Scientist: The target is a Sel1 repeat family protein from Arundo donax: MYNISLCYNFGEGLAHDPVRAKKWLQLAADCGHKKALYECGIKLCAAGDKVKSLTYLELATRRGETAAAHMRDVIIESLSVANAQRALSDADKWKPRALHPRR

The starting nanobody, numbered sequentially along its chain, is: QVQLVETGGGLVQPGGSLRLSCAASGFDFSHRYMGWARQVPGKGLEWVSYIVAKRFARYQDSVKGRFTISRDNAKSTVYLQMNSLKPEDTAVYYCATLNYLISPGDPEISWGQGTQVTVSS

Structure prediction before any mutation:
């Protein structure tokens, strides 16, 4: 399995290019990097998409991002049962993206 | 080491009630999925209920409205209140938790040793 920390750290090395940094953050999250999943979850909550936010925060929590766990619990308690169940079901179905040799 | 210890099982008449308790140790309890499964004679193992956070709980259809799962994070304990018990609820009840850190896409389940519940006249 490709090193999730390497994916995220490579994106951090491009932090002075905002367009490339955003693409690498999303790639790191798609690869299952726990800090990237957490950051995406925070951004989704700030944008008002609590259902997708919960999915990302649940994934980060499952992967050991302890900082995500409290926010995950706050959001799950604020949603309807149906919306929370949909978000958690999406986390159950989620699979990390395989890295491909390309830019 | 994950340890789960169930108590509260026993013999009860149909229509009766029992409360199962599961004392947990060896992991960070507060944010973990906690649940109950049961081994019904002749039917294999089936999930009964689970809880995430303080109040998000789900139940299999056959126990909805009769069973209530709850947790006390300060005591690291999960409970199953079983009301209106029926003979078909007779089973060994196991406390369980999911560990995603070993396999995030395919979690490992840790089980207690189980407690017998018998519903009979």
């Amino acid at each position: 399995m490709y090193n999730i920390s390497l994916c995220y750290n490579f994106g951090e090395g491009l932090a002075h290019d905002p367009v490339r940094a955003k693409k690498w953050l999303q790639l790191a999250a798609d690869c299952g990097h726990k800090k990237a999943l957490y950051e995406c979850g925070i951004k989704l909550c700030a944008a008002g998409d609590k259902v997708k936010s919960l999915t990302y925060l649940e994934l980060a929590t499952r992967r050991g991002e302890t900082a995500a766990a409290h926010m995950r619990d706050v959001i799950i308690e604020s949603l309807s049962v149906a919306n929370a169940q949909r978000a958690l079901s999406d986390a159950d179905k989620w699979k990390p993206r395989a890295l491909h040799p390309r830019r | 080491q994950v340890q789960l210890v169930e108590t509260g099982g026993g013999l009860v008449q149909p229509g009766g009630s029992l409360r199962l308790s599961c004392a947990a140790s060896g992991f960070d309890f507060s944010h973990r999925y906690m649940g109950w499964a049961r081994q019904v004679p002749g039917k294999g193992l089936e999930w009964v209920s689970y809880i995430v956070a303080k109040r998000f709980a789900r139940y299999q259809d056959s126990v909805k409205g009769r069973f209530t799962i709850s947790r006390d994070n300060a005591k690291s304990t999960v409970y199953l209140q079983m009301n209106s018990l029926k003979p078909e609820d007779t089973a060994v009840y196991y406390c369980a938790t999911l560990n995603y850190l070993i396999s995030p896409g395919d979690p490992e389940i840790s089980w207690g040793q189980g407690t017998q519940v018998t519903v009979s006249s």

All structures and outcomes here are model predictions, with no experimental test behind them.

What does R58→I in the binder's CDR2 do?

Colleague: It gives a predicted gain. The arginine only grazes the target's V81 and Q85, whereas isoleucine packs against Q85. A compact, nonpolar side chain probably settles on this helix more easily than a long, charged one. This candidate becomes the reference, the design to beat.

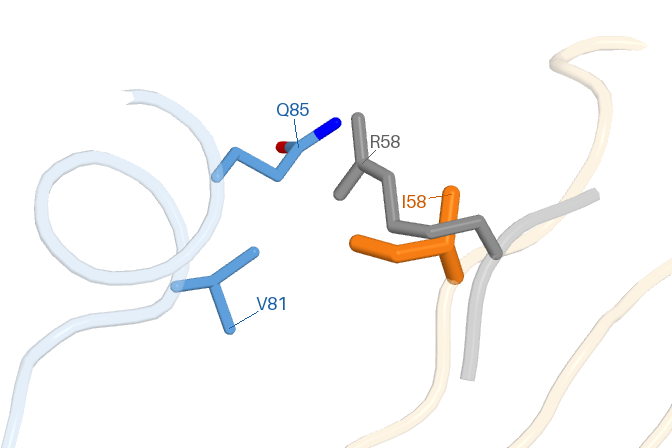
R58→I beside the target's V81 and Q85, with the old side chain gray, the new one orange and target residues blue. Dashes in these pictures mark polar contacts in a single prediction; a bond that most other predictions lack is treated as absent in the text.

Scientist: What about S103→G in the binder's CDR3?

Colleague: Predicted affinity is much lower, and the candidate has no reliable docked arrangement. The serine makes no lasting contact with the target, so contacts don't explain this. Glycine may leave the loop too flexible. Serine stays.

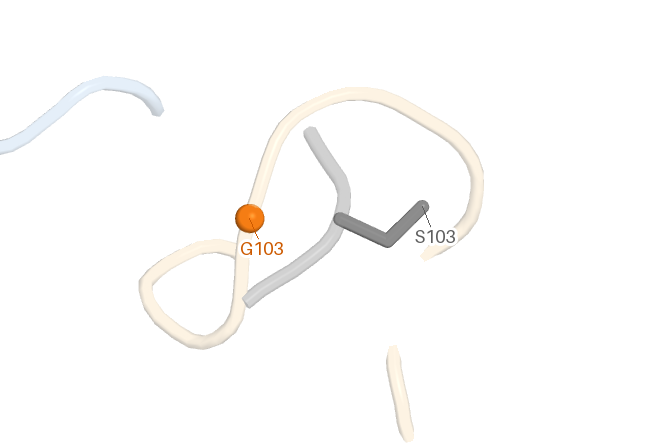
S103→G, with no target residue near enough to draw.

Scientist: And P104→F with G105→N, in the same loop?

Colleague: The pair is predicted to destabilize the complex greatly. The binder's P104 rests against the target's R63 and G105 has no steady partner, but the candidate's placement is too uncertain to assign new contacts. Replacing both a rigid proline and a flexible glycine could reshape the loop. The reference is unchanged.

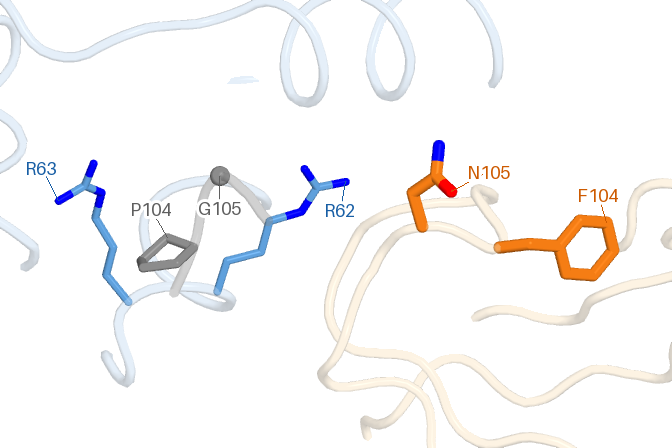
P104→F and G105→N near the target's R62 and R63.

Scientist: Suppose the binder takes A53→L and I58→V in CDR2, plus Y100→R and L101→T in CDR3.

Colleague: That brings a large predicted loss, with no dependable binding geometry, so none is kept. In the reference, A53 fits against the target's D73 and E77, I58 against its Q85 and Y100 against its R62, while L101 only brushes that last region. Leucine might crowd the alanine's space, and arginine might repel the target's R62, but the four effects can't be separated.

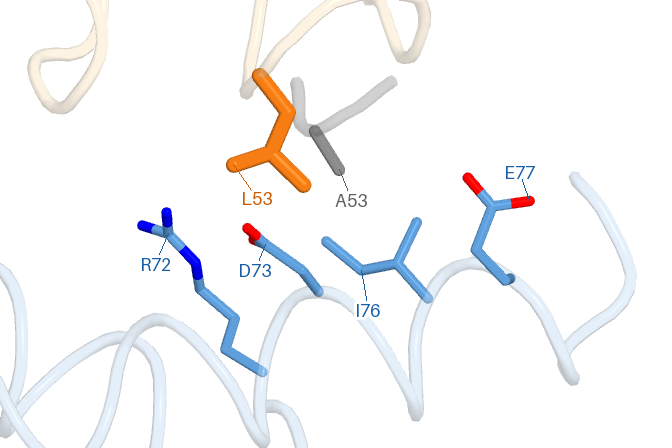
A53→L among the target's R72, D73, I76 and E77.

Scientist: How do S30→N, H31→D and Y33→Q in CDR1 fare alongside A53→D?

Colleague: Predicted affinity falls sharply, and the binder finds no convincing position. Its S30 hardly reaches the target, but H31 hydrogen-bonds to the target's R72 and D73, and Y33 to its E58 and R62. Both new aspartates would sit near acidic target residues, D73 and E77, so repulsion is a plausible contributor. The reference stands.

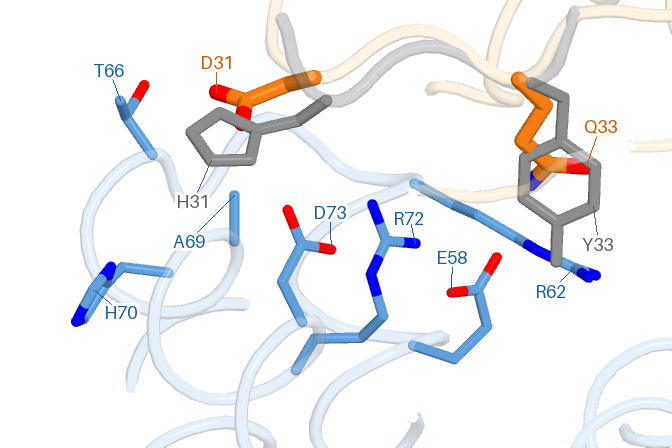
Y33→Q and H31→D with target residues including E58, R62, R72 and D73.

Scientist: What if P104→F and G105→N come with V52→I in CDR2 and I102→G in CDR3?

Colleague: Together they are predicted to stabilize the complex, and all four enter the reference. The binder's I52 packs against the target's R72 and I76, as valine did. Its I102 had no steady contact, but G102 hydrogen-bonds through its backbone to the target's R62 and R63. Where proline met only R63, the F104 ring lies against the target's G32, L59, R63, W94 and P96, and its backbone bonds to R62. The binder's N105 packs on the target's D92 and bonds to that residue's backbone. Meanwhile, binder Y33 loses its bond to target R62, and binder F56 leaves target L88.

The changes at 104 and 105 gave a predicted loss by themselves, so context matters. Glycine at 102 may let the loop seat the ring, though this candidate doesn't isolate that effect.

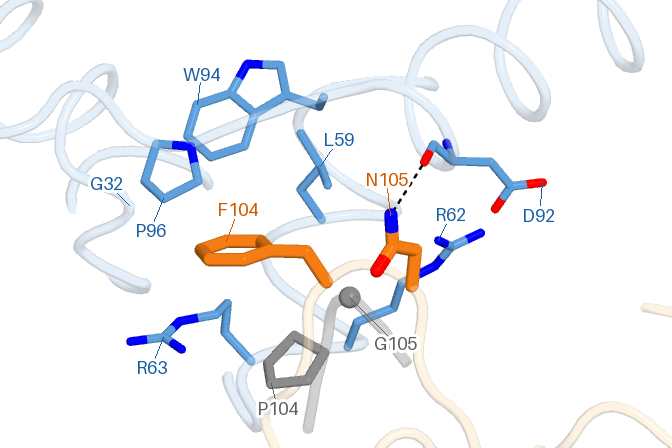
P104→F and G105→N among the target's G32, L59, R62, R63, D92, W94 and P96.

Scientist: What comes of I52→N and F56→W in CDR2, with Y100→R and G102→K in CDR3?

Colleague: A large predicted loss, and no trustworthy docking, so they are dropped. The binder's I52 and F56 both cover the target's nonpolar I76, which may suit neither a polar asparagine nor a bulkier tryptophan. The CDR3 changes also bring positive charges toward the target's R62 and R63. Any of these could contribute.

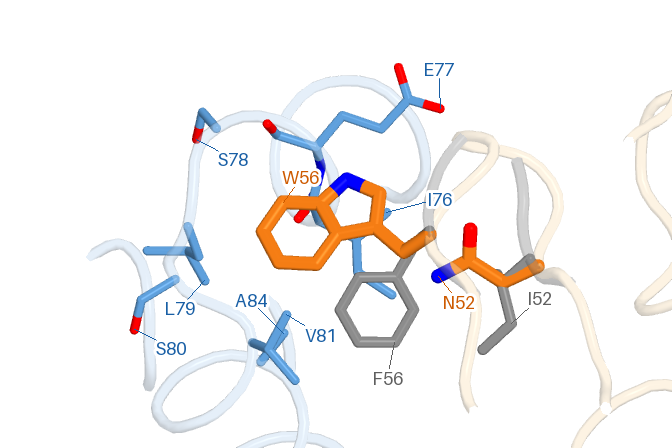
F56→W and I52→N near target residues including I76, E77, V81 and A84.

Scientist: Take Y33→W in CDR1 with L98→K in CDR3.

Colleague: Predicted affinity is much higher, and this becomes the reference. The contacts don't readily explain it. The tyrosine packed against the target's E58 and hydrogen-bonded to it, yet the tryptophan has no steady target contact, and neither leucine nor lysine at 98 has one. The binder's F56 does return to the target's L88. The pair may help shape the binder's loops, but neither change can be credited alone.

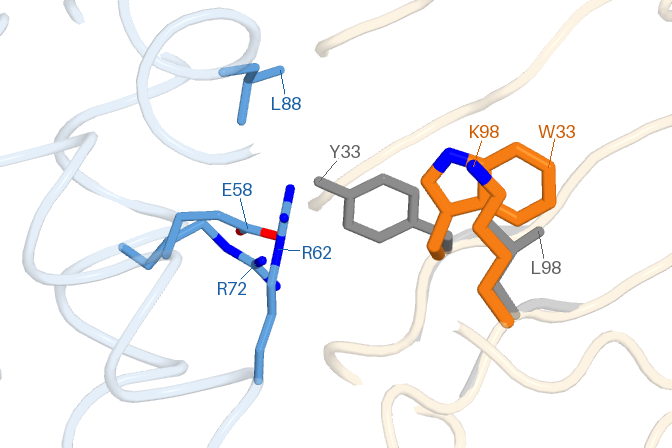
Y33→W and L98→K with the target's E58, R62, R72 and L88.

Scientist: How does the binder's H31→L compare, on its own?

Colleague: It is predicted to destabilize the complex strongly. Histidine packs against the target's A69, H70 and D73, and hydrogen-bonds to D73. Leucine, with no polar group on its side chain, keeps only the backbone bond to the target's R72. Elsewhere, binder I52 slips off target R72 and G102 loses its bond to target R62. Binder W33 gains packing and a hydrogen bond with target E58, evidently without compensating. Histidine stays.

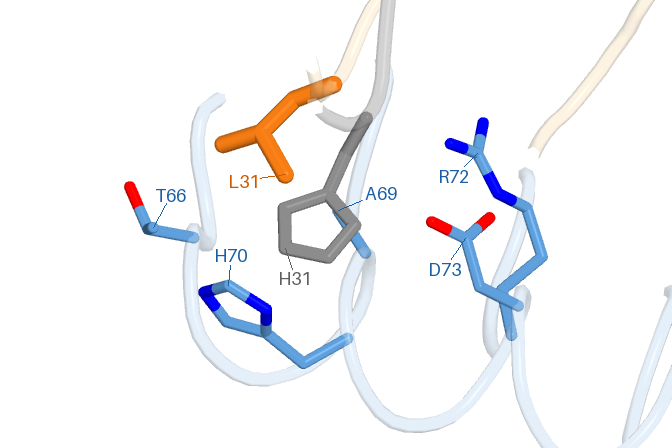
H31→L beside the target's T66, A69, H70, R72 and D73.

Scientist: And adding a methyl group in CDR3, with G102→A?

Colleague: That is a predicted loss, so glycine is retained. Its backbone bonds to the target's R62 and R63 vanish, and alanine makes no steady contact. The binder's L101 picks up packing and a backbone bond with target R63, and F104 reaches target L37, which suggests the loop shifts. The reference probably relies on a close approach or backbone shape that glycine allows best.

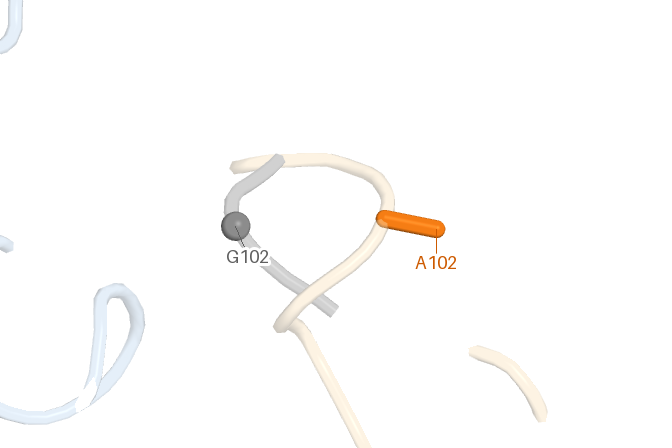
G102→A, with no target residue within drawing range.

Scientist: What happens with F56→S in CDR2 and L101→M in CDR3?

Colleague: Predicted affinity drops steeply, and the complex has no well-defined arrangement. The binder's F56 spans the target's I76, A84 and L88, a nonpolar patch that a small, polar serine could hardly cover. L101 only skims the target's R62, so I suspect the lost ring more, without being able to prove it. Neither change is adopted.

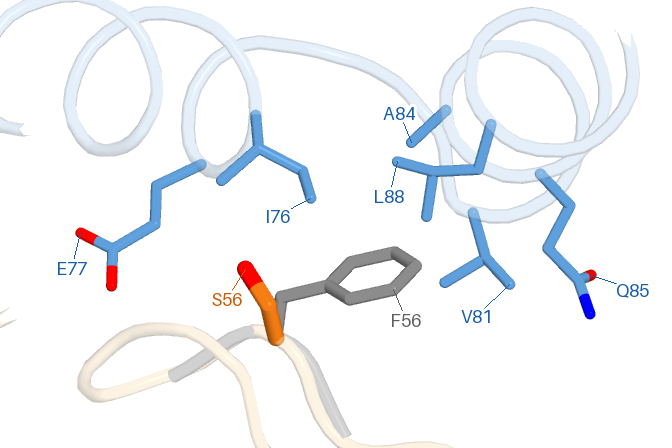
F56→S facing the target's I76, E77, V81, A84, Q85 and L88.

Scientist: Consider I52→F together with F104→L in the binder.

Colleague: The predicted loss is large, and the docking is too uncertain to read. A ring at 52 may be too bulky where isoleucine meets the target's R72 and I76. Leucine at 104 lacks the flat face that phenylalanine presents to the target's site around L59, W94 and P96. Either could matter, and the reference keeps both residues.

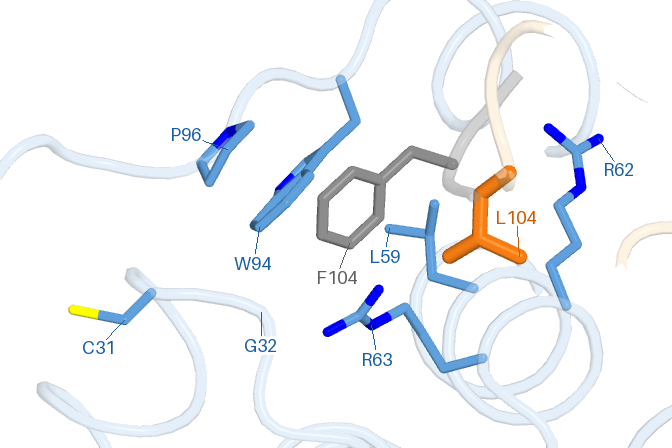
F104→L amid the target's C31, G32, L59, R62, R63, W94 and P96.

Scientist: What does N105→S do in CDR3?

Colleague: Predicted affinity is essentially unchanged. Serine still packs against the target's D92 but lacks asparagine's hydrogen bond to its backbone, so that bond seems to add little. The reference keeps asparagine.

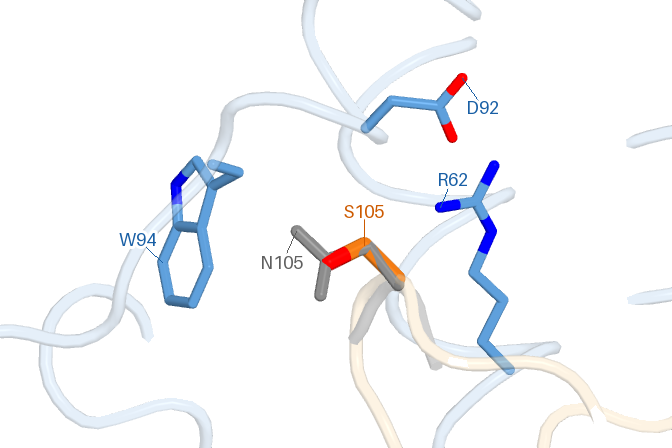
N105→S near the target's R62, D92 and W94.

Scientist: And H31→N in CDR1 with F56→L in CDR2?

Colleague: They are predicted to destabilize the complex substantially and are set aside. Asparagine makes only glancing contact with the target's R72 and D73, without histidine's hydrogen bonds. Leucine keeps the target's I76 and A84 but trades L88 for V81. The binder's I52 also comes away from target R72 and I76, and its A53 from target E77. Both loops appear to loosen, though the blame can't be divided.

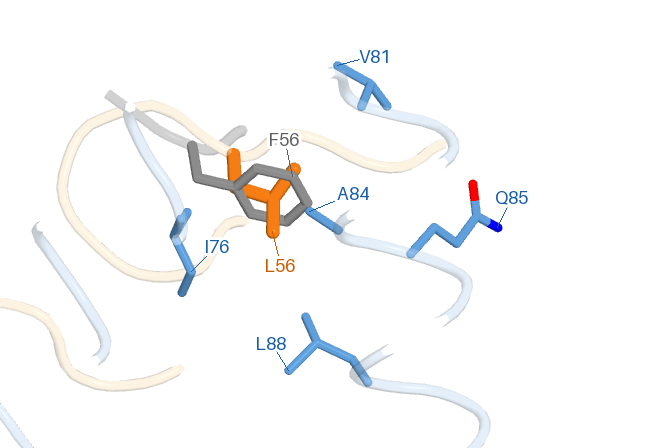
F56→L against the target's I76, V81, A84, Q85 and L88.

Scientist: How about Y100→I and G102→A in CDR3?

Colleague: Predicted affinity is far lower, with no credible placement for the binder. Its Y100 lies against the target's R62, and an aromatic ring generally suits arginine better than isoleucine does. G102→A alone gave a smaller predicted loss, so removing the tyrosine seems to add a cost in this setting. Both are left out.

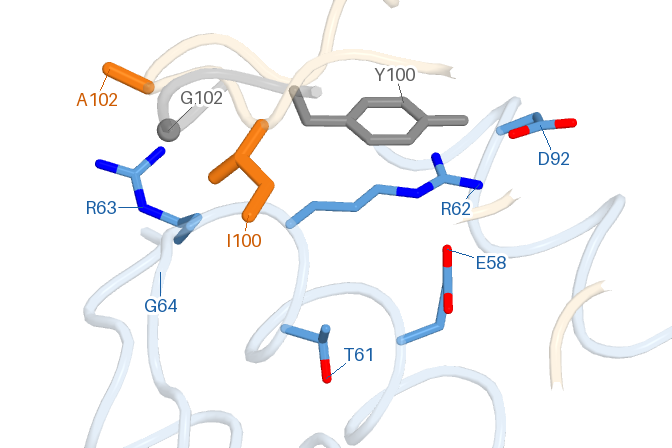
Y100→I and G102→A with target residues including E58, R62, R63 and G64.

Scientist: What is the effect of I58→E in the binder's CDR2?

Colleague: There is a large predicted loss. Glutamate still packs against the target's Q85 and even adds a hydrogen bond to it, so the contacts don't account for the result. Drawing a charged group out of water may cost more than the bond returns, which would also fit isoleucine's advantage over arginine. Isoleucine stays.

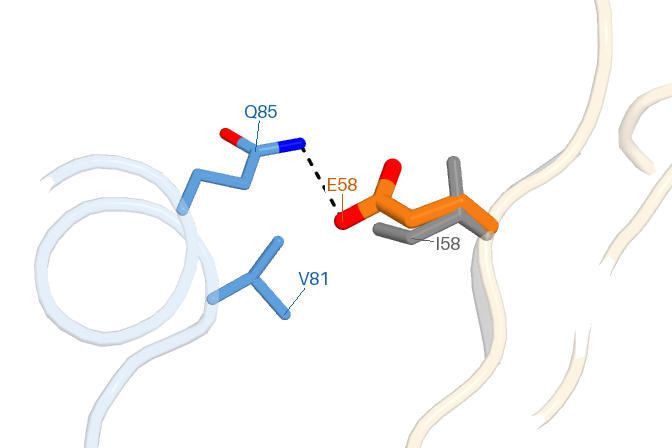
I58→E beside the target's V81 and Q85.

Scientist: And the binder's H31→T?

Colleague: It lowers predicted affinity greatly, so it isn't kept. Threonine preserves the packing against the target's A69 and the backbone bond to R72, but loses H70 and all contact with D73. Like leucine, it seems unable to match histidine's combination of reach, flat surface and hydrogen bonding.

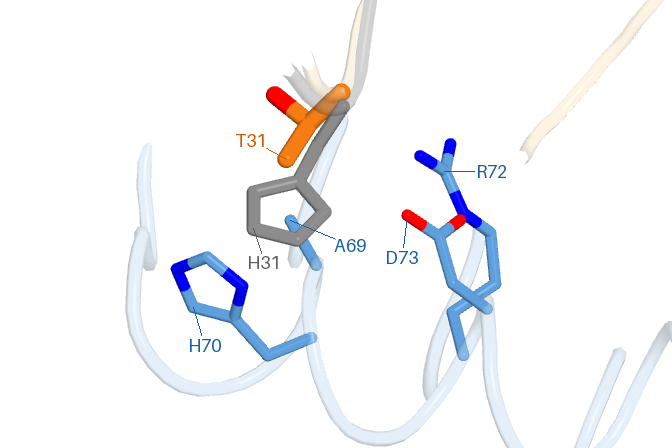
H31→T next to the target's A69, H70, R72 and D73.

Scientist: What about H31→K in CDR1 with Y100→P in CDR3?

Colleague: The pair is predicted to destabilize the complex severely, leaving its geometry unresolved. Lysine could in principle pair with the target's D73, but it lacks histidine's ring and would sit near the target's positive R72. Proline removes the ring that meets the target's R62 and constrains the loop. Their shares are unknown, and the reference holds.

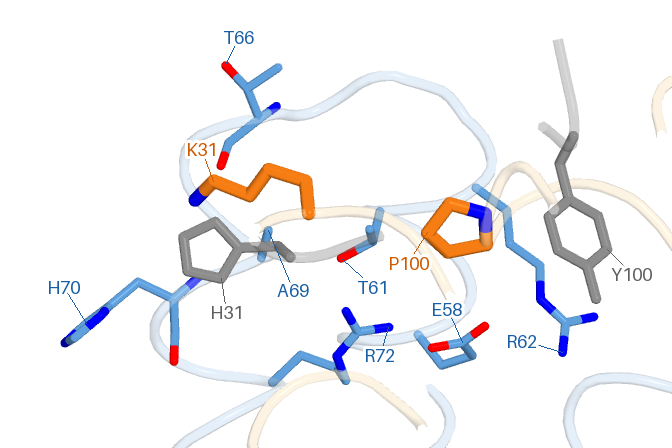
H31→K and Y100→P with target residues including R62, A69, H70 and R72.

Scientist: Which design comes out best overall?

Colleague: The one carrying Y33→W, V52→I, R58→I, L98→K, I102→G, P104→F and G105→N. Its predicted affinity is far higher than the starting nanobody's, and its interface is confidently modelled.

Its sequence is: QVQLVETGGGLVQPGGSLRLSCAASGFDFSHRWMGWARQVPGKGLEWVSYIIAKRFAIYQDSVKGRFTISRDNAKSTVYLQMNSLKPEDTAVYYCATKNYLGSFNDPEISWGQGTQVTVSS

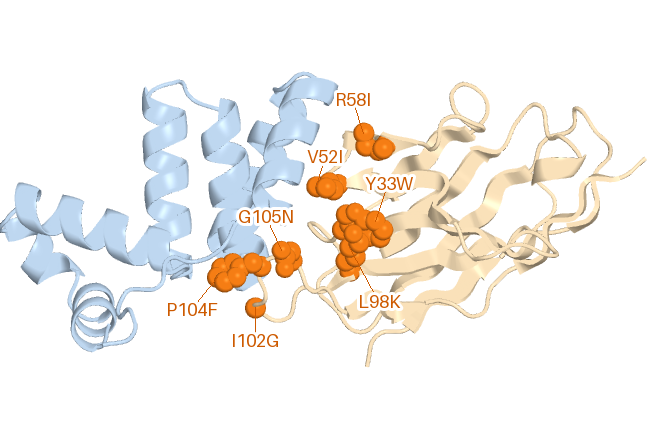
The final complex, with the target pale blue, the binder pale orange and side chains that differ from the start as orange spheres.

Scientist: So what does this target want from a binder?

Colleague: In CDR1, the predictions favor histidine at 31, packing on the target's helix and bonding to its D73. In CDR2, they favor nonpolar side chains: I52 and F56 around the target's I76, and I58 against its Q85. The binder's small A53 and the backbone of K54 and R55 hold the target's E77.

In CDR3, they favor an aromatic Y100 against the target's R62, glycine at 102 for backbone bonds to R62 and R63, and F104 in the site lined by the target's L59, W94 and P96. Binder position 105 accepts asparagine or serine. W33 and K98 are favored as a pair, despite having no steady target contact.

The predictions argue against replacing the binder's H31, putting a charge at 58, adding a side chain at 102 or placing glycine at 103. Giving up the rings at 56, 100 or 104 also looks risky, though that evidence comes only from combined changes.